# Designing a minibinder against a protein-disulfide reductase

The target is a protein-disulfide reductase from Planoprotostelium fungivorum, or possibly one domain of it.

Target sequence: MSETIKVPTLIEISTDDLQGKIIAVYFSAHWCGPCRQFTPLLIATYQKLKEEGKPFEVVFISNDKDQAGFKSYFSKMPWKAVDFADEERRDAIGDKLHLKGLPTLIVLNSEGKVLSKNGQPDVTKLKEKAFDVWSTTEPKEKGDCIVS

Starting minibinder, 94 residues: GLLEPAKVKFKNGKEVILEPRPMTDEDLVEFFEALGFEVIKIAVDEDGNRLFYVRPLKKISQKESDEINKEVFEILEKYYGYEYAYSVPLFIEN

The two are predicted to dock like this:
Amino acid sequence: MSETIKVPTLIEISTDDLQGKIIAVYFSAHWCGPCRQFTPLLIATYQKLKEEGKPFEVVFISNDKDQAGFKSYFSKMPWKAVDFADEERRDAIGDKLHLKGLPTLIVLNSEGKVLSKNGQPDVTKLKEKAFDVWSTTEPKEKGDCIVS
Amino acid sequence: GLLEPAKVKFKNGKEVILEPRPMTDEDLVEFFEALGFEVIKIAVDEDGNRLFYVRPLKKISQKESDEINKEVFEILEKYYGYEYAYSVPLFIEN
């Protein structure tokens, strides 16, 4: 099966909002120290890309314990999130993308194919320039990831 | 909870003692050492959070690392409240 992942419609997200965009799926949690350090960098990168008119979206998939932790953490984020109450969907996306640990940023094209499983180091090293690398990356037609 | 010292057993089999008062940096060093970690450094960020950087004495998987991190947060939250647990973020450097 291809690594294509459909990001389902959320309360705050429609499929139209994701059309034609590079989509970064962000696995994170408020209890995770390294996540709390990475999130501000991702925010700055996201804002810069929006200022540049780049077709980029982030979808947060919380690994927080409960709704309160999710709401507190998400309140600082300017992007979209999978509904926290939909645990089945959150788990299914993590399973399909082979989530190993936090933070993890997995970058998809508009068709849901993986462009990078190393989005966190990509952003850390390149900031907004990571978008140029992702946008020119050929996704794998089959296989588990684009980094083989 | 602030009544008496509590003995808590983590999923990794280690036992730690929680003080009846919110733990100081020195208390947390002993807590993490009992849990099987070496405290490498304690940093303070601009919000006053005390960032604890620790190294496991034996290598652990990333999954185990995340599970311990989550369990530490949950235990500290249970005994000292969310604000305290949030104020002492843990960084496991494997």
């Amino acid at each position: 099966m291809s690594e294509t992942i459909k990001v389902p419609t959320l309360i705050e997200i429609s499929t139209d909002d994701l059309q034609g965009k590079i989509i970064a799926v962000y696995f994170s949690a408020h209890w995770c120290g390294p996540c709390r350090q990475f999130t501000p960098l991702l925010i700055a990168t996201y804002q810069k890309l929006k200022e540049e008119g780049k077709p980029f979206e982030v979808v947060f998939i919380s690994n927080d314990k409960d709704q309160a932790g999710f709401k507190s953490y998400f309140s600082k984020m300017p992007w979209k999130a999978v509904d926290f109450a939909d645990e089945e969907r959150r788990d299914a996306i993590g399973d399909k993308l082979h989530l190993k640990g936090l933070p993890t940023l997995i970058v998809l094209n508009s068709e849901g194919k993986v462009l990078s499983k190393n989005g966190q180091p990509d952003v850390t090293k390149l900031k907004e320039k990571a978008f140029d690398v992702w946008s020119t990356t050929e996704p794998k037609e089959k296989g588990d990831c684009i980094v083989s | 909870g602030l009544l008496e010292p509590a003995k808590v057993k983590f999923k990794n089999g280690k036992e730690v003692i929680l003080e009846p008062r919110p733990m100081t940096d020195e208390d947390l060093v002993e807590f993490f050492e009992a849990l099987g970690f070496e405290v490498i450094k304690i940093a303070v960020d601009e919000d006053g959070n005390r960032l604890f950087y620790v190294r496991p004495l034996k290598k652990i998987s990333q999954k185990e690392s995340d599970e311990i991190n989550k369990e530490v947060f949950e235990i500290l939250e249970k005994y000292y409240g969310y604000e305290y647990a949030y104020s002492v973020p843990l960084f496991i450097e494997n």

The site centres on the target's loop residues H30, W31 and C32 and the helix carrying G33, P34, R36 and Q37. The loop from K100 to P103 borders it, as do K65, S72 and K76. All structures and binding effects here are computed, and only experiments could confirm them.

Each design makes one or two swaps in the template, the best binder so far, and is compared with it. The starting minibinder is the first template.

## Helix 2 and the neighbouring strands

What follows from F to W at position 73, in helix 2, together with F to Y at position 91, in strand 5?

Result: The pair is predicted to diminish binding, and the template stays. The binder's F73 rests against the target's H30 and W31, while F91 covers the target's G33, P34 and Q37. The new design cannot be placed reliably. A larger ring or an added hydroxyl may fit these surfaces poorly, but the two effects cannot be separated.

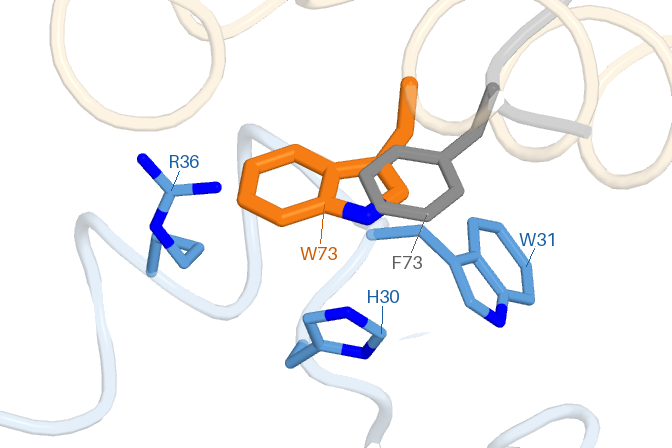
F to W at position 73 near the target's H30, W31 and R36, with the old side chain gray, the new one orange and target residues blue. Here and below, any dashes link polar atoms that lie close in one sampled model; the text counts only contacts that most of the models share.

How does the binder fare with D to N at position 66, in helix 2, and F to L at position 91?

Result: It is predicted to bind much more tightly and becomes the template. The binder's N66 keeps the aspartate's hydrogen bond to the backbone of target L102 and now also nestles against target W31, G101 and L102. The binder's Q62 gains a hydrogen bond to that backbone too, while L91 retains target G33 and Q37 but leaves P34. A neutral amide is plausibly easier to bury than a charged carboxylate, though either swap could be responsible.

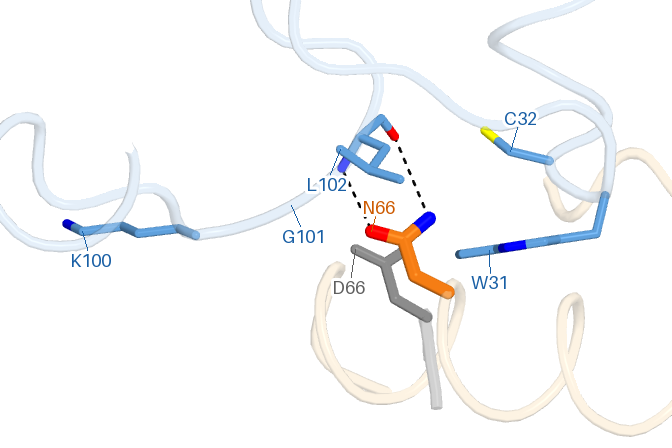
D to N at position 66, with the target's W31, C32, K100, G101 and L102.

What does N to E at position 49, in strand 4, do?

Result: This swap is predicted to diminish binding sharply, so the template is unchanged. The binder's N49 only grazes target R36, whereas E49 forms a salt bridge with it, and the binder's L91 reaches target P34. These gains do not explain the loss. An attractive charge pair is no guarantee of a better design.

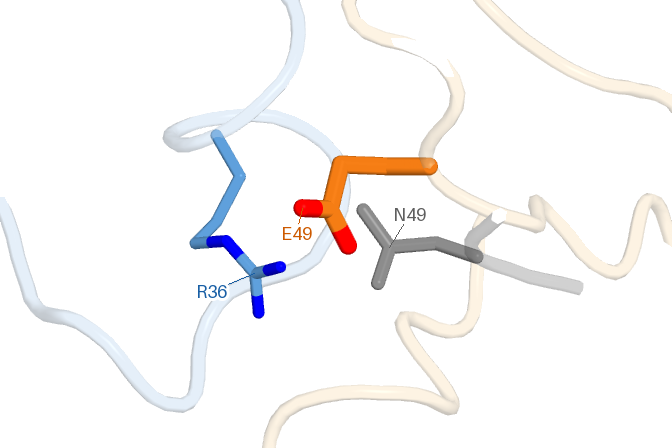
N to E at position 49, with the target's R36.

What happens with F to L at position 73?

Result: The design is predicted to bind far more weakly and is set aside. With the binder's phenylalanine gone from target H30 and W31, no dependable binding arrangement emerges. Leucine is still hydrophobic, which suggests that these target rings need a broad, flat partner.

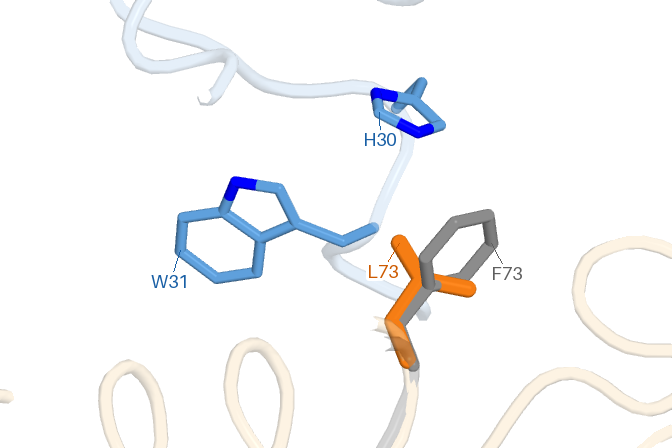
F to L at position 73, laid onto the template's pose, with the target's H30 and W31.

What is the effect of K to D at position 63, in helix 2?

Result: Predicted binding is greatly diminished, and the template keeps its lysine. The binder's K63 brushes target K100, so an acid might seem a natural partner, yet the new design's position on the target is uncertain. That faint contact explains little, although aspartate's poor fit within helices could contribute.

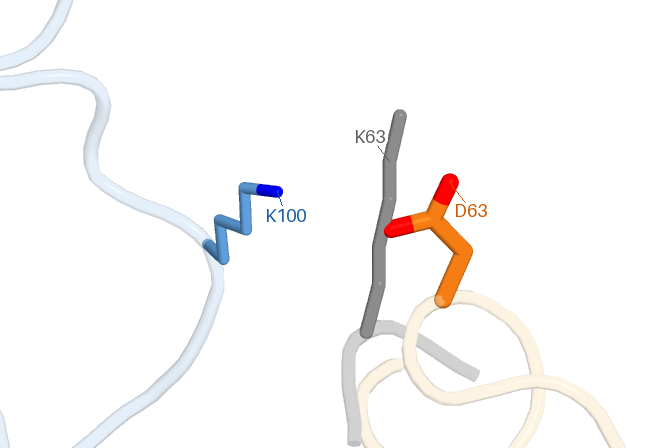
K to D at position 63, with the target's K100.

How does strand 5 respond to P to W at position 89 and L to Y at position 91?

Result: The binder is predicted to bind much more weakly, and neither swap is kept. In the template, P89 lies against target R36, and L91 against target G33 and Q37. The aromatic pair yields no reliable placement, perhaps because it crowds the target helix. Tyrosine at 91 has now appeared in two weaker designs, but never alone.

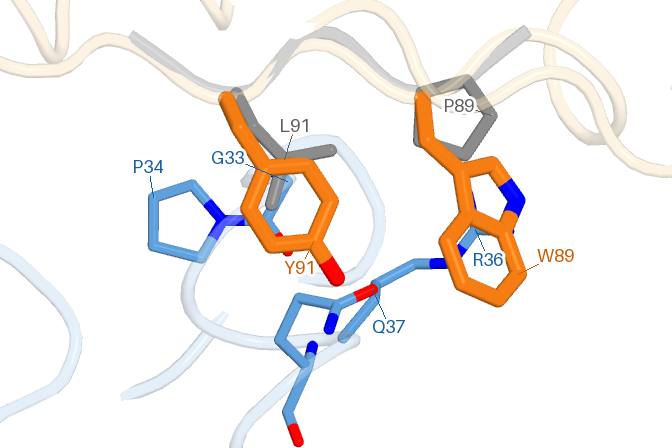
L to Y at position 91 and P to W at position 89, laid onto the template's pose, with the target's G33, P34, R36 and Q37.

What comes of K to E at position 63 combined with P to E at position 89?

Result: Together they are predicted to diminish binding greatly, leaving the template in place. The binder's E63 only skims target K100, as the lysine does. Its E89 stays against target R36 and adds a hydrogen bond to target Q37, while L91 picks up target P34. The contacts do not account for the decline, though both acids tried at 63 now belong to much weaker designs.

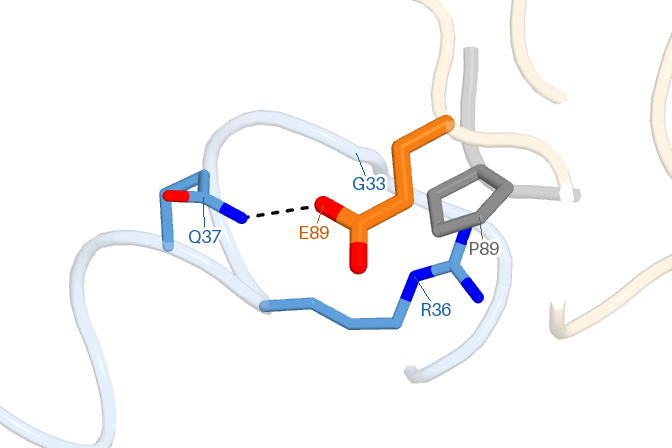
P to E at position 89, with the target's G33, R36 and Q37.

Does L to K at position 51, in strand 4, alter binding?

Result: A large drop in binding is predicted, and the swap is discarded. The binder's L51 makes only glancing contact with target Q37, yet with lysine the complex cannot be modelled with confidence. A long, positive side chain may be unwelcome near the part of the target that carries R36.

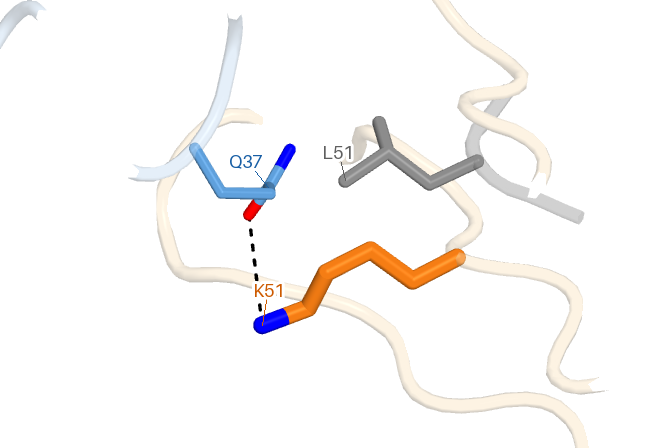
L to K at position 51, with the target's Q37.

What about F to H at position 73?

Result: This design is predicted to bind far more weakly, so F73 remains. Histidine offers target H30 and W31 a smaller, more polar ring, and no trustworthy placement results. Taken with leucine, this suggests that the position needs both a flat shape and a nonpolar surface.

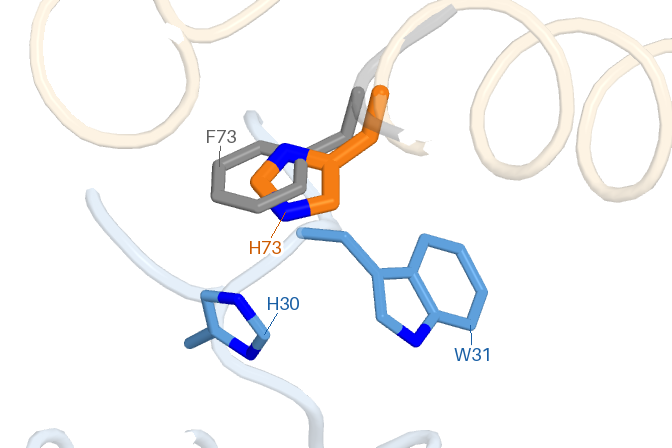
F to H at position 73, with the target's H30 and W31.

## Strand 3 and the C-terminal loop

What follows from A to V at position 43, in strand 3, with N to Q at position 94, in the terminal loop?

Result: The swaps are predicted to boost binding, and both enter the template. Neither position touches the target consistently, before or after, although the binder's Y86 regains a contact with target H30 seen in the starting design. Valine suits β-strands and might steady the fold, but any such effect is indirect and cannot be separated from that of Q94.

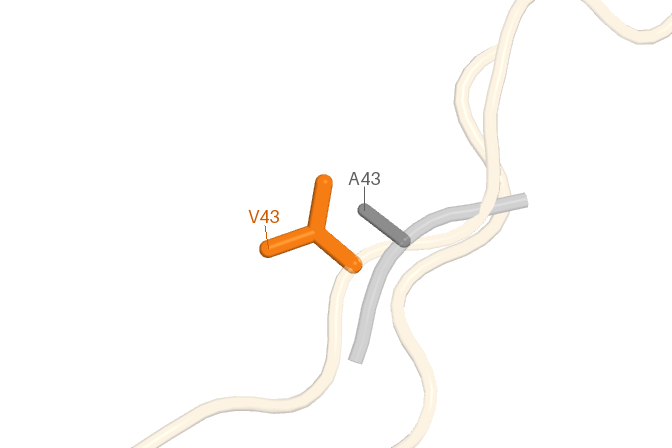
A to V at position 43, with no target residue close enough to be drawn.

## The contacts along the target's L102 loop and R36 helix

How does helix 2 take Q to Y at position 62 and N to A at position 69?

Result: Much weaker binding is predicted, and the template stands. The binder's Q62 lies against target G101 and hydrogen-bonds to the L102 backbone. Y62 keeps both contacts, spreads over target K100 and L102, and bonds to the backbone of P103. The binder's A69 still touches target W31, and new contacts appear at binder positions 63, 66 and 91. These additions leave the loss unexplained, though alanine does give up an amide capable of hydrogen bonding.

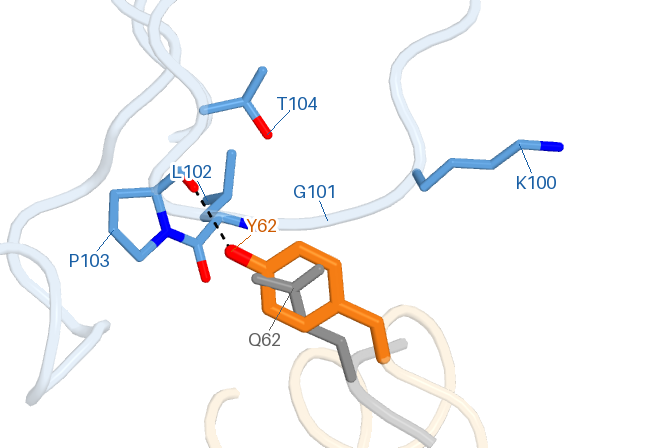
Q to Y at position 62, with the target's K100, G101, L102, P103 and T104.

What happens with Q to K at position 62 and P to R at position 89?

Result: The pair is predicted to diminish binding severely and is not carried forward. The binder's K62 lies along target G101 and L102, but its backbone partner shifts from L102 to P103. The binder's R89 puts a positive charge next to target R36. Elsewhere, F73 gains target R36 and L91 gains target P34, while Y86 loses its close fit to target H30. Repulsion and the displaced hydrogen bond are both plausible causes.

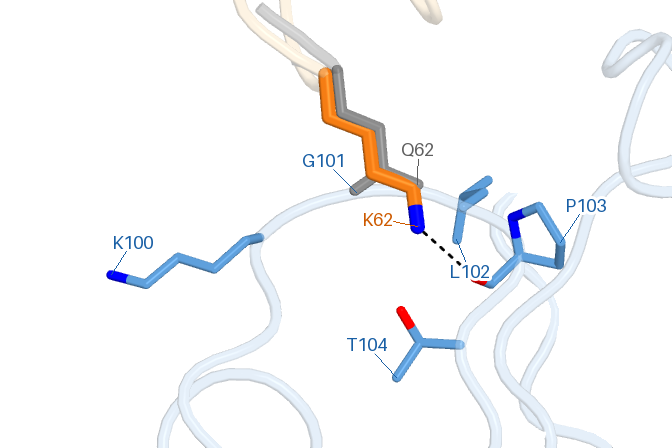
Q to K at position 62, with the target's K100, G101, L102, P103 and T104.

What does P to I at position 89 do?

Result: The design is predicted to bind more tightly and becomes the template. The binder's I89 keeps proline's contact with target R36 and extends to target G33. Isoleucine suits a strand and probably covers the surface left open by the target's glycine, without the bulk of tryptophan or the charge of glutamate or arginine. The binder's L91 also reaches target P34, but it does so in several weaker designs too.

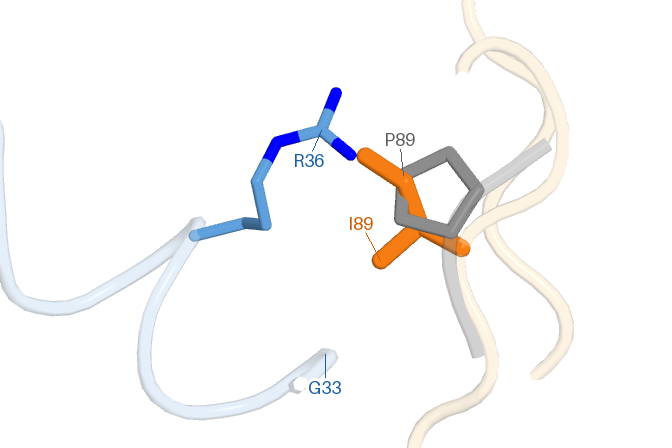
P to I at position 89, with the target's G33 and R36.

What comes of L to N at position 51?

Result: Predicted binding is essentially unchanged, and the template retains leucine. The binder's N51 turns a faint touch on target Q37 into a hydrogen bond. Meanwhile, the binder's N69 loses its bond to the backbone of target W31, and E74 leaves target K65, so gains and losses may cancel. This position appears to accept a neutral amide far more readily than lysine.

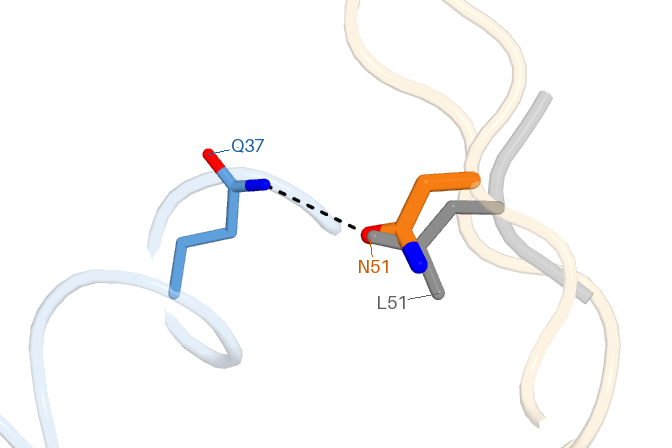
L to N at position 51, with the target's Q37.

## Helix 3 and the target's H30

How does the binder fare with K to R at position 63 and Y to E at position 86, in helix 3?

Result: It is predicted to bind more weakly, so the template holds. The binder's R63 settles against target K100 and hydrogen-bonds to the backbone of target L99. Its Y86 lies against target H30 and R36 and hydrogen-bonds to target K76. E86 keeps the H30 contact and a backbone bond to R36, and adds a bond to H30, but loses the ring's contact with R36 and the link to K76. The binder's V88 gains a backbone bond to target R36, while N69, E74 and Y82 lose links to target W31, K65 and S72, respectively. These losses may outweigh the gains.

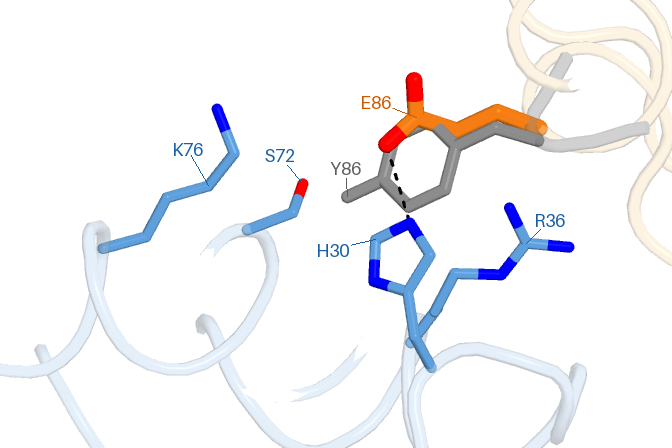
Y to E at position 86, with the target's H30, R36, S72 and K76.

What if Y to E at position 86 is paired with L to M at position 90, in strand 5?

Result: This combination is predicted to diminish binding, and the template is kept. The binder's M90, like the leucine, only skirts target G33 and P34. E86 makes the same trade as before, while the binder's Y82 gains a hydrogen bond to target H30 and F73 loses contact with that histidine. Weaker predictions with two different partner swaps point toward the loss of tyrosine, although E86 is never tested alone.

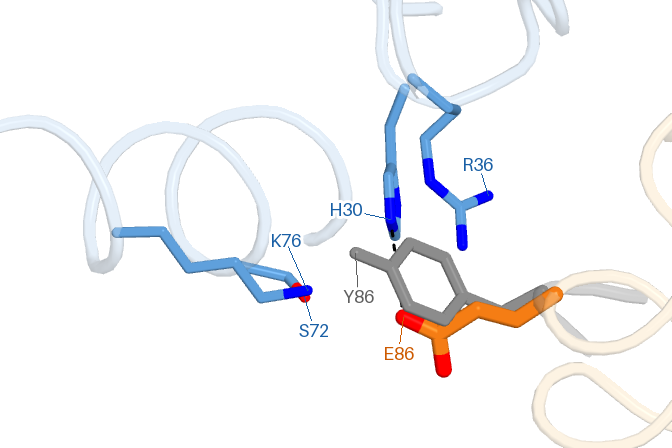
Y to E at position 86, with the target's H30, R36, S72 and K76.

## The interface as a whole

The best design carries A to V at position 43, D to N at position 66, P to I at position 89, F to L at position 91 and N to Q at position 94. It is predicted to bind far more tightly than the starting minibinder, with a confidently modelled interface.

Its sequence: GLLEPAKVKFKNGKEVILEPRPMTDEDLVEFFEALGFEVIKIVVDEDGNRLFYVRPLKKISQKESNEINKEVFEILEKYYGYEYAYSVILLIEQ

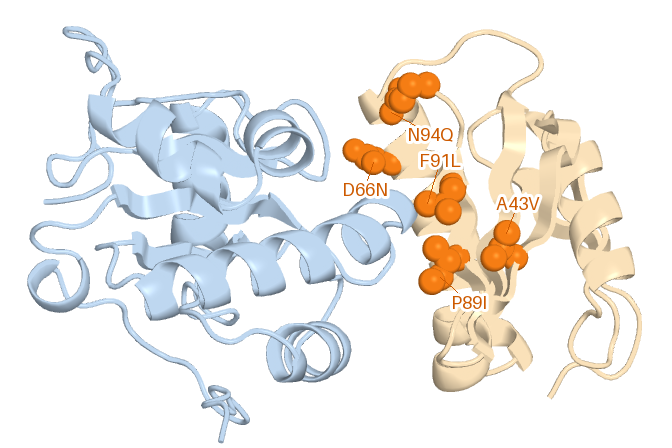
The whole final complex, with the target pale blue, the binder pale orange and side chains that differ from the start as orange spheres.

The predictions favor aromatic cover for the target's H30 and W31. The binder's F73 is the clearest requirement, with Y82 and Y86 adding contact with H30 and hydrogen bonds to target S72 and K76. Neutral amides appear to suit the target's exposed backbone: the binder's Q62 and N66 bond to L102, and N69 to W31 and G33. Along the target's G33, P34, R36 and Q37, the predictions favor branched, nonpolar side chains, as in the binder's I89 and L91. The binder's Y53, K70 and E74 also meet target Q37, W31 and K65, respectively, but are untested.

On single-swap evidence, the predictions disfavor leucine or histidine at binder position 73, glutamate at 49, lysine at 51 and aspartate at 63. Paired swaps give less certain warnings against bulk or charge at 89, tyrosine at 91, and replacing Q62, N69 or Y86. Overall, they favor closely fitting neutral side chains over charges added to match those on the target.